Mutating a minibinder against the type IV pilus assembly protein PilZ

The surface covered by the binder consisted of an exposed beta strand, a short helix beside it, and the largely nonpolar patch between them, with acidic side chains around the rim. It belonged to the type IV pilus assembly protein PilZ from Gammaproteobacteria, and the sequence used may represent a single domain.

Target sequence: MSEFRKHGRKLVKCAVRLTHKEFGEIVTETRDISETGVFVSCADLVSFVAIGERIQAKLYADCDSVSETHLEVVRLSDEGVGLAFI

Starting 92-residue minibinder: QPKFLLIKEAIVLAELLLENGEEAADAYFDYVVDDRGLSQAETVEFLRRNENFVIRAVAKRQAGKFKSARERRRAERRLRRRLRELLRRKQQ

Here is the predicted structure of the unmutated complex.
């Protein structure tokens, strides 16, 4: 367990739009969000991306705000994909 | 706040198209659009943009049902055709 800010990684379920040439543009949901990245609950995405691949995203935090960012795939699992902010 | 079809809902729609035919898929489309308060035109556009992802995701989920790669490709072609037909009907 790292020396930890009180809520470094939060369980936050909000919409995220991911854009990439291999899958086009999908909308899915986050499981958690931190200062360094997000985890998206979309196991189906695992077969379309590889570690290190870059994805454009729009995050709809709290469903009332949007931020555009670029993400890098850093983790693949049976439950979804871990993405880091670039 | 934008309201868009979630990819999981798109995959369910496509599974219905593959296994249950266009009536079930038509009903599900209308149900989700109404229940989620989506724009029908924007939902159609989203499904068009995500056609390949949805087809491949459904085919992967159904992989245990295919006897061969040829059978899988045939199912994917059929799903693509049915999805395009549904979207054409929902657009006008």
């Amino acid at each position: 367990m790292s020396e930890f800010r009180k809520h470094g990684r939060k369980l936050v379920k909000c919409a995220v739009r991911l854009t990439h040439k291999e899958f086009g543009e999908i909308v899915t949901e986050t499981r958690d969000i931190s200062e360094t990245g997000v985890f998206v609950s979309c196991a189906d995405l695992v077969s379309f991306v590889a570690i290190g691949e870059r994805i454009q995203a729009k995050l709809y935090a709290d469903c009332d705000s949007v931020s555009e960012t670029h993400l890098e795939v850093v983790r693949l699992s049976d439950e979804g994909v871990g993405l880091a902010f670039i | 706040q934008p309201k868009f079809l979630l990819i999981k809902e798109a995959i369910v729609l496509a599974e219905l198209l593959l296994e249950n035919g266009e009536e079930a898929a038509d009903a599900y489309f209308d149900y989700v659009v109404d229940d989620r308060g989506l724009s029908q035109a924007e939902t159609v556009e989203f499904l068009r943009r995500n056609e390949n992802f949805v087809i491949r995701a459904v085919a992967k989920r159904q992989a245990g049902k295919f006897k061969s790669a040829r059978e899988r490709r045939r199912a994917e072609r059929r799903l693509r055709r049915r999805l395009r037909e549904l979207l054409r009907r929902k657009q006008q």

The binder's opening loop and the start of its first helix lay along the target strand, around Glu25 to Glu29. Its third helix reached across to the target helix carrying Asp44, Leu45, Ser47 and Phe48. All structures and binding effects here were computed, and experiments would be needed to confirm them. Each candidate carried one binder mutation and was compared with the running best, initially the starting design.

The first candidate was Phe53His. Binder Phe53, in the third helix, nestled among target Phe23, Ile26, Asp44, Leu45 and Phe48. Relative to the running best, the mutation weakened the predicted interaction. No reliable pose emerged, but a smaller, polar ring would plausibly fill this greasy patch less well.

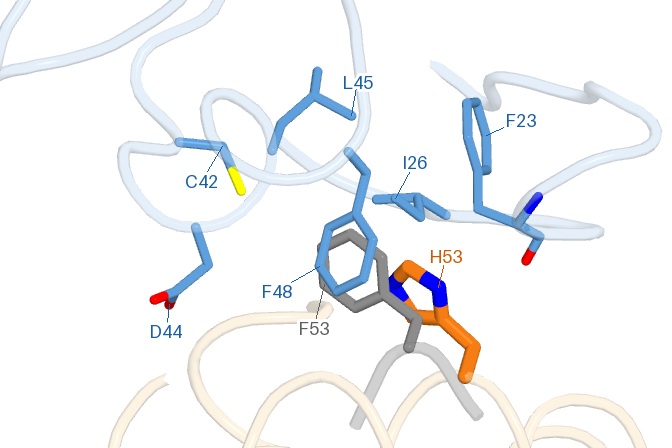
Phe53His near target Phe23, Ile26, Leu45 and Phe48, with the old side chain gray, the new one orange and target residues blue. Dashes in these pictures mark polar contacts in a single prediction; the description keeps to bonds found in a majority of the models.

Lys60Leu changed a residue farther along that helix, where the lysine rested against target Ser47. Predicted binding after the mutation was weaker. The pose was uncertain, though losing a positive charge near an acidic surface may have mattered.

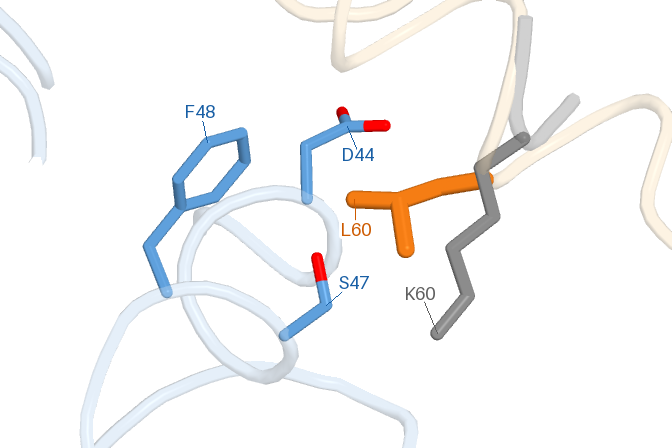
Lys60Leu laid onto the earlier pose, with target Asp44, Ser47 and Phe48.

Ile7Glu altered the first helix, where the isoleucine touched target Ile26 and made a backbone-to-backbone hydrogen bond with Val27. The modelling marked it as probably a neutral change. Without a trustworthy pose, this was weak evidence that the site welcomed a charge, and the starting design stayed.

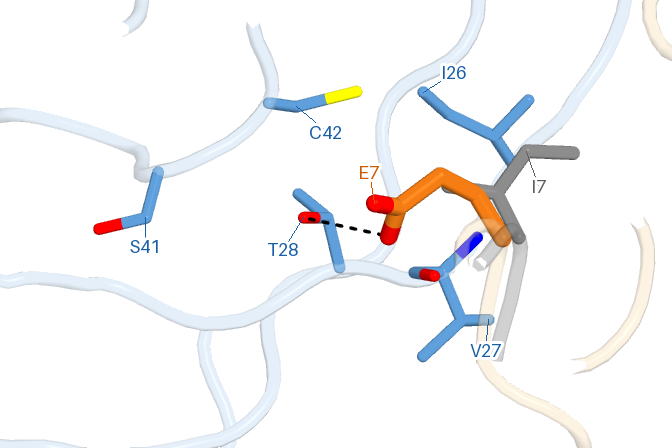
Ile7Glu with target Ile26, Val27 and Thr28.

Asn50Gln lengthened a third-helix side chain that hydrogen-bonded to the backbone of target Glu25. What it did was boost predicted binding greatly. Gln50 kept that bond and also lay against target Ile26, while binder Phe4 lost contact with target Arg17. The extra methylene probably let the amide reach the strand while adding nonpolar contact. This candidate became the running best.

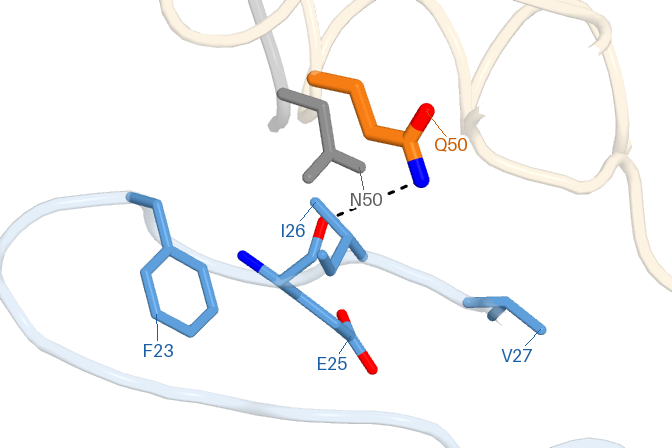
Asn50Gln with target Glu25, Ile26 and Val27.

Phe53His was then tried on this new background, where the phenylalanine still sat among target Phe23, Ile26, Asp44, Leu45 and Phe48. Compared with the running best, it made the computed interaction much weaker. Again the binder could not be placed reliably, consistent with this patch needing a nonpolar ring.

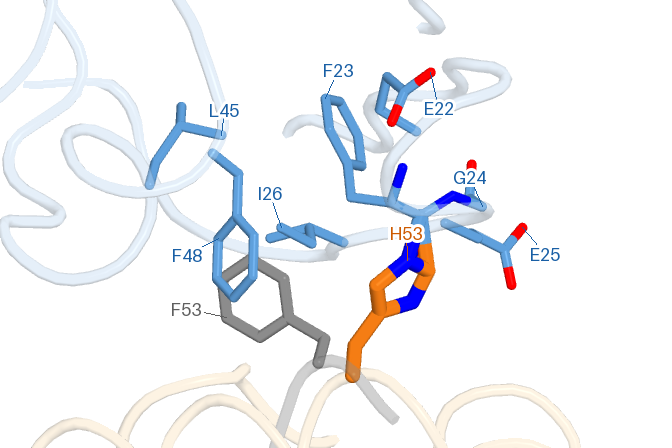
Phe53His with target Phe23, Ile26, Leu45 and Phe48.

Phe4Leu replaced a ring in the opening loop that now touched target Ala15, Val27 and Tyr60. Binding afterward was predicted to be about the same. Leu4 retained only the Val27 contact, suggesting that the aromatic ring was dispensable. The mutation was not kept.

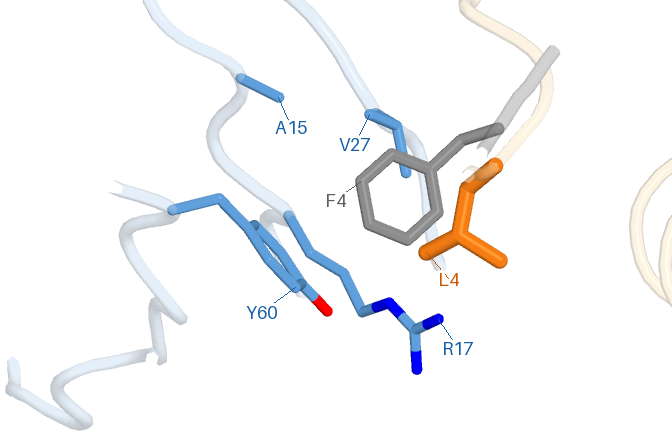
Phe4Leu with target Ala15, Val27 and Tyr60.

Ile7Val trimmed one carbon from the residue that touched target Ile26 and paired with the backbone of Val27. The prediction pointed to a better binder. Val7 kept the backbone bond and fitted against both Ile26 and Val27. Binder Arg49 and Gln50 gained packing with target Glu25 and Val27, respectively, although binder Pro2 left target Tyr60. The smaller side chain may have let the binder settle closer to the strand. The running best now carried Ile7Val + Asn50Gln.

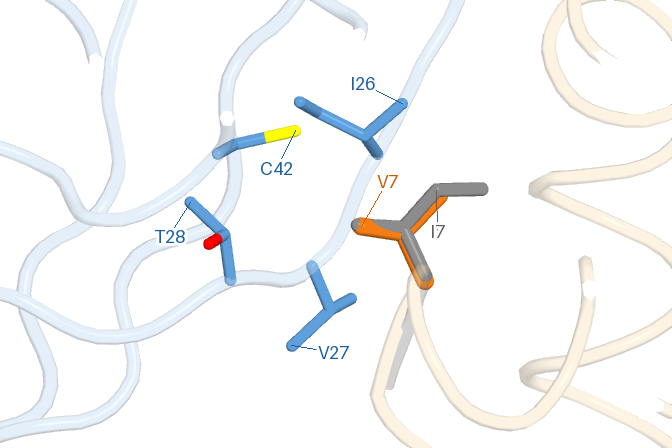
Ile7Val with target Ile26, Val27 and Thr28.

Lys60Glu reversed the charge of a binder residue lying against target Ser47 and Phe48. Its effect was to reduce predicted binding sharply. The binder adopted a different pose, with Glu60 forming salt bridges to target Arg17 and Lys58. Repulsion near target Asp44 may have disfavored the original placement. Together with the leucine result, this suggested that the positive charge was useful.

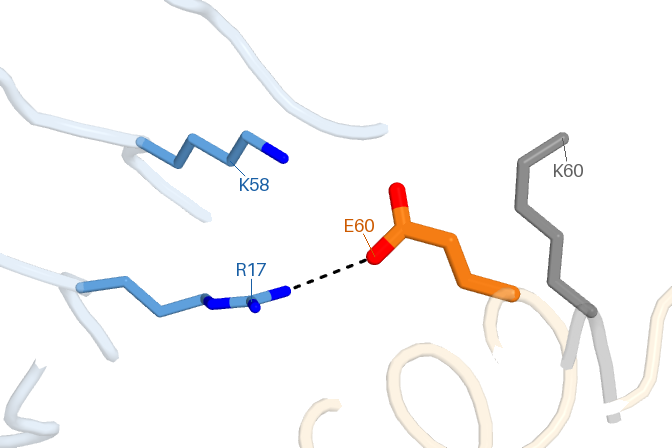
Lys60Glu with target Arg17 and Lys58, the old binder laid onto the new pose.

Val7Asp put an acid where the valine contacted target Ile26 and Val27. Relative to the running best, the modelled interaction was weaker. Asp7 kept the backbone bond, touched target Thr28 and Cys42, and hydrogen-bonded to Thr28, but it sat near the negative charge of target Asp44. Binder Gln50 lost its hold on Val27, and binder Ile11 left Asp44. Repulsion and lost nonpolar packing probably outweighed the new bond. The earlier, neutral glutamate was longer and was compared with a weaker design, so it was not an equivalent test.

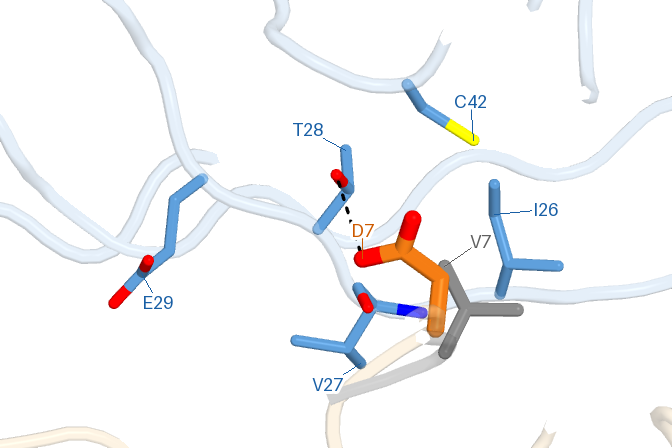
Val7Asp with target Ile26, Val27, Thr28 and Cys42.

Gln50Asn restored the original residue. In the running best, the glutamine lay on target Ile26 and Val27, and its hydrogen bond now went to the Val27 backbone. Binding after the reversal was predicted to be weaker. Asn50 only grazed target Glu25 and Ile26, supporting the idea that the amide needed the longer reach.

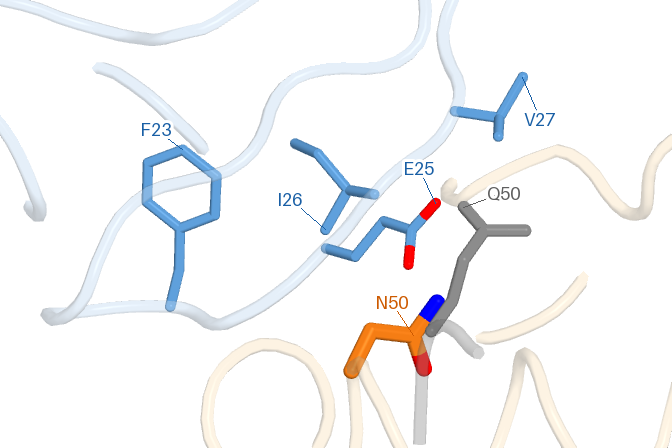
Gln50Asn with target Glu25, Ile26 and Val27.

Arg56Lys exchanged one positive residue for another in the third helix. The arginine leaned on target Phe48 and hydrogen-bonded to the backbone of Glu22. The computed verdict was a poorer binder. Lys56 still met Phe48 but lost the hydrogen bond, and binder Phe4, Arg49 and Gln50 each lost a packing contact. Charge alone was apparently insufficient without arginine's longer reach and broad hydrogen-bonding tip.

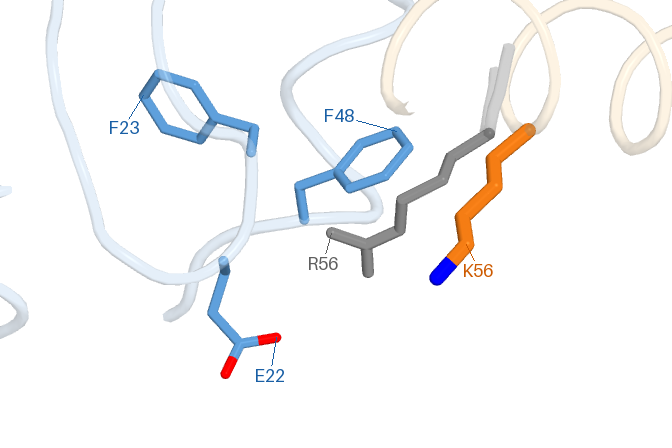
Arg56Lys with target Glu22, Phe23 and Phe48.

Val7Ser placed a small polar residue where the valine fitted against target Ile26 and Val27. What it did was lower predicted binding. Ser7 preserved the backbone pairing and added a hydrogen bond to the Val27 backbone, but no longer packed against either residue. As with aspartate, an extra hydrogen bond seemed a poor trade for nonpolar contact.

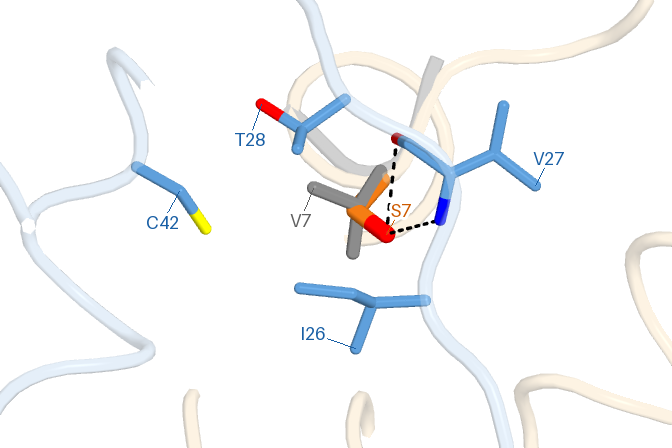
Val7Ser with target Ile26, Val27 and Thr28.

Gln50Arg introduced a longer, charged side chain where the glutamine touched target Ile26 and Val27 and bonded to the Val27 backbone. Against the running best, it made the predicted interaction far weaker. Arg50 instead touched target Gly24 and bonded to the Glu25 backbone, while binder Val7 and Phe46 lost their packing on Val27. Arginine was probably too large for the space glutamine occupied, so added length helped only up to a point.

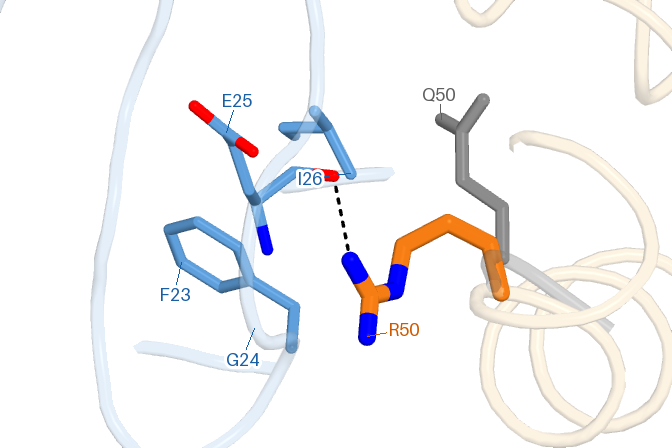
Gln50Arg with target Gly24, Glu25 and Ile26, the old binder laid onto the new pose.

Phe4His changed the loop residue that covered target Ala15, Val27 and Tyr60. Modelled binding after the mutation was weaker. His4 touched only Tyr60, and binder Gln50 no longer packed against target Val27. A polar ring appeared less suited to this nonpolar spot.

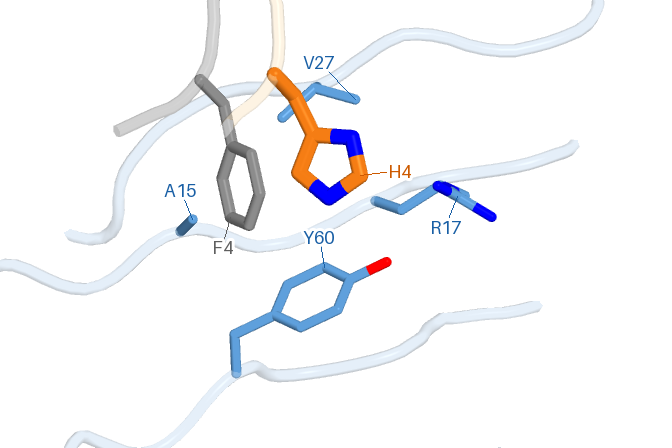
Phe4His with target Ala15, Val27 and Tyr60.

Phe4Tyr added a hydroxyl to the same ring over target Ala15, Val27 and Tyr60. It was predicted to be a worse binder. Tyr4 hydrogen-bonded to target Arg17 and lay against Arg17 and Tyr60, but left Ala15 and Val27. Gln50 again lost its Val27 packing. Both polar rings had abandoned Val27, suggesting that covering it mattered more than gaining a polar partner.

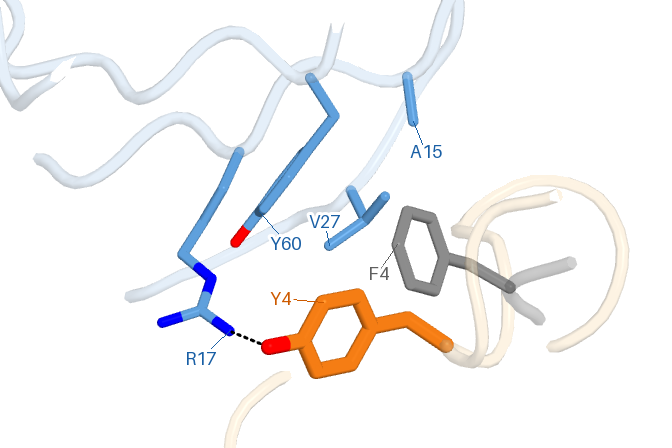
Phe4Tyr with target Ala15, Arg17, Val27 and Tyr60.

Phe53Tyr added a hydroxyl to the binder ring surrounded by target Phe23, Ile26, Asp44, Leu45 and Phe48. The effect was to reduce predicted binding. Tyr53 kept all those neighbors and hydrogen-bonded to the Leu45 backbone, while binder Ile11 lost touch with target Asp44. The contacts did not clearly explain the decline, although burying a hydroxyl may have cost more than its bond returned.

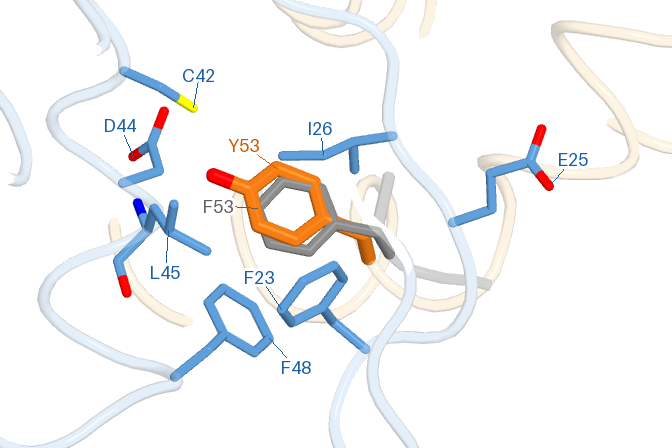
Phe53Tyr with target Phe23, Ile26, Leu45 and Phe48.

Leu6Asn altered a loop residue resting on target Val27 and Glu29. Relative to the running best, it weakened the computed interaction. Asn6 merely brushed the strand, and binder Phe4 and Gln50 lost packing on target Ala15 and Val27, respectively. Leucine's nonpolar bulk probably helped seat the loop.

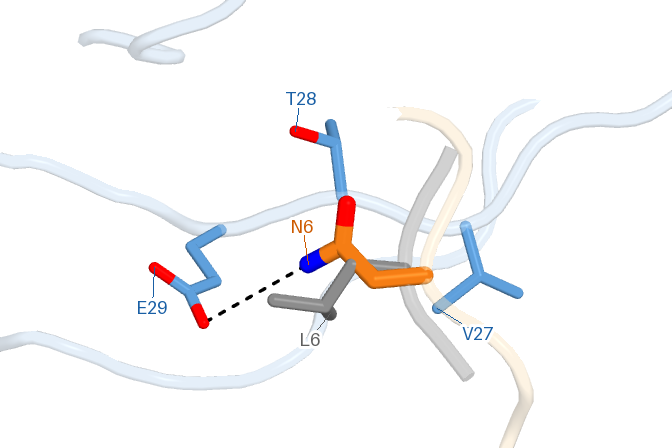
Leu6Asn with target Val27, Thr28 and Glu29.

Ala57Thr enlarged a small third-helix residue facing target Asp44. Predicted binding afterward was essentially unchanged. Thr57 still touched Asp44, binder Phe53 gained contact with target Cys42, and binder Ile11 lost Asp44. The site seemed to accept a little more bulk without benefiting, and alanine stayed.

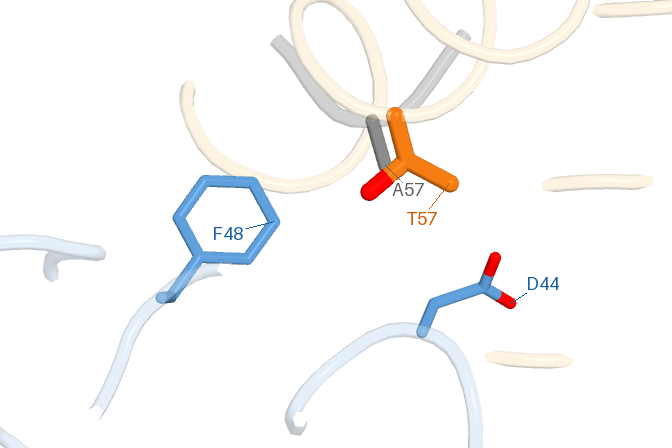
Ala57Thr with target Asp44 and Phe48.

Phe4Leu was tried again, now with Val7 present and the phenylalanine still touching target Ala15, Val27 and Tyr60. The prediction indicated a better binder. Leu4 contacted both Val27 and Tyr60, and binder Pro2 regained Tyr60. Because the same mutation had been neutral alongside Ile7, its benefit may have depended on how Val7 seated the neighboring loop. It became the running best.

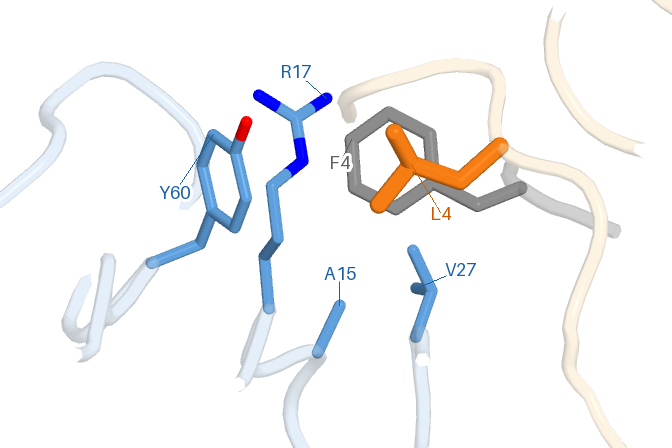
Phe4Leu with target Ala15, Val27 and Tyr60.

The best design overall carried Phe4Leu + Ile7Val + Asn50Gln. It was predicted to bind far better than the starting design, and its interface was modelled with confidence.

Final sequence: QPKLLLVKEAIVLAELLLENGEEAADAYFDYVVDDRGLSQAETVEFLRRQENFVIRAVAKRQAGKFKSARERRRAERRLRRRLRELLRRKQQ

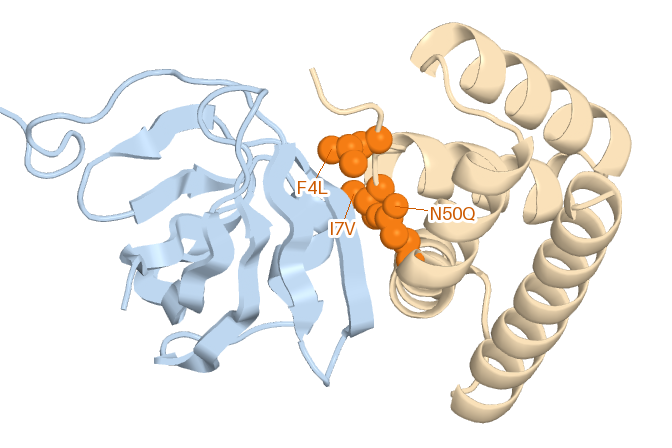
The final complex, with the target pale blue, the binder pale orange and the side chains that differ from the start as orange spheres.

The predictions favored a binder that closely covered target Ile26 and Val27. That meant nonpolar leucines at binder positions 4 and 6, a compact valine at 7 with its backbone paired to Val27, and glutamine at 50, long enough to bond to the strand without arginine's bulk. In the patch beside the target helix, they favored plain phenylalanine at 53, with room for alanine or threonine at 57.

Around the rim, the predictions favored keeping the binder's positive residues: Arg56 reaching target Glu22 and Phe48, and Lys60 beside target Ser47. Binder Lys8, Arg49 and Arg61 formed salt bridges with target Glu29, Glu25 and Asp44, respectively, although they were never varied and Arg49 also lay near the like charge of target Arg17. The changes to avoid were polar rings at 4 or 53, small polar residues at 6 or 7, and acids close to target Asp44. On this surface, a new hydrogen bond did not improve predicted binding when it came at the expense of nonpolar fit.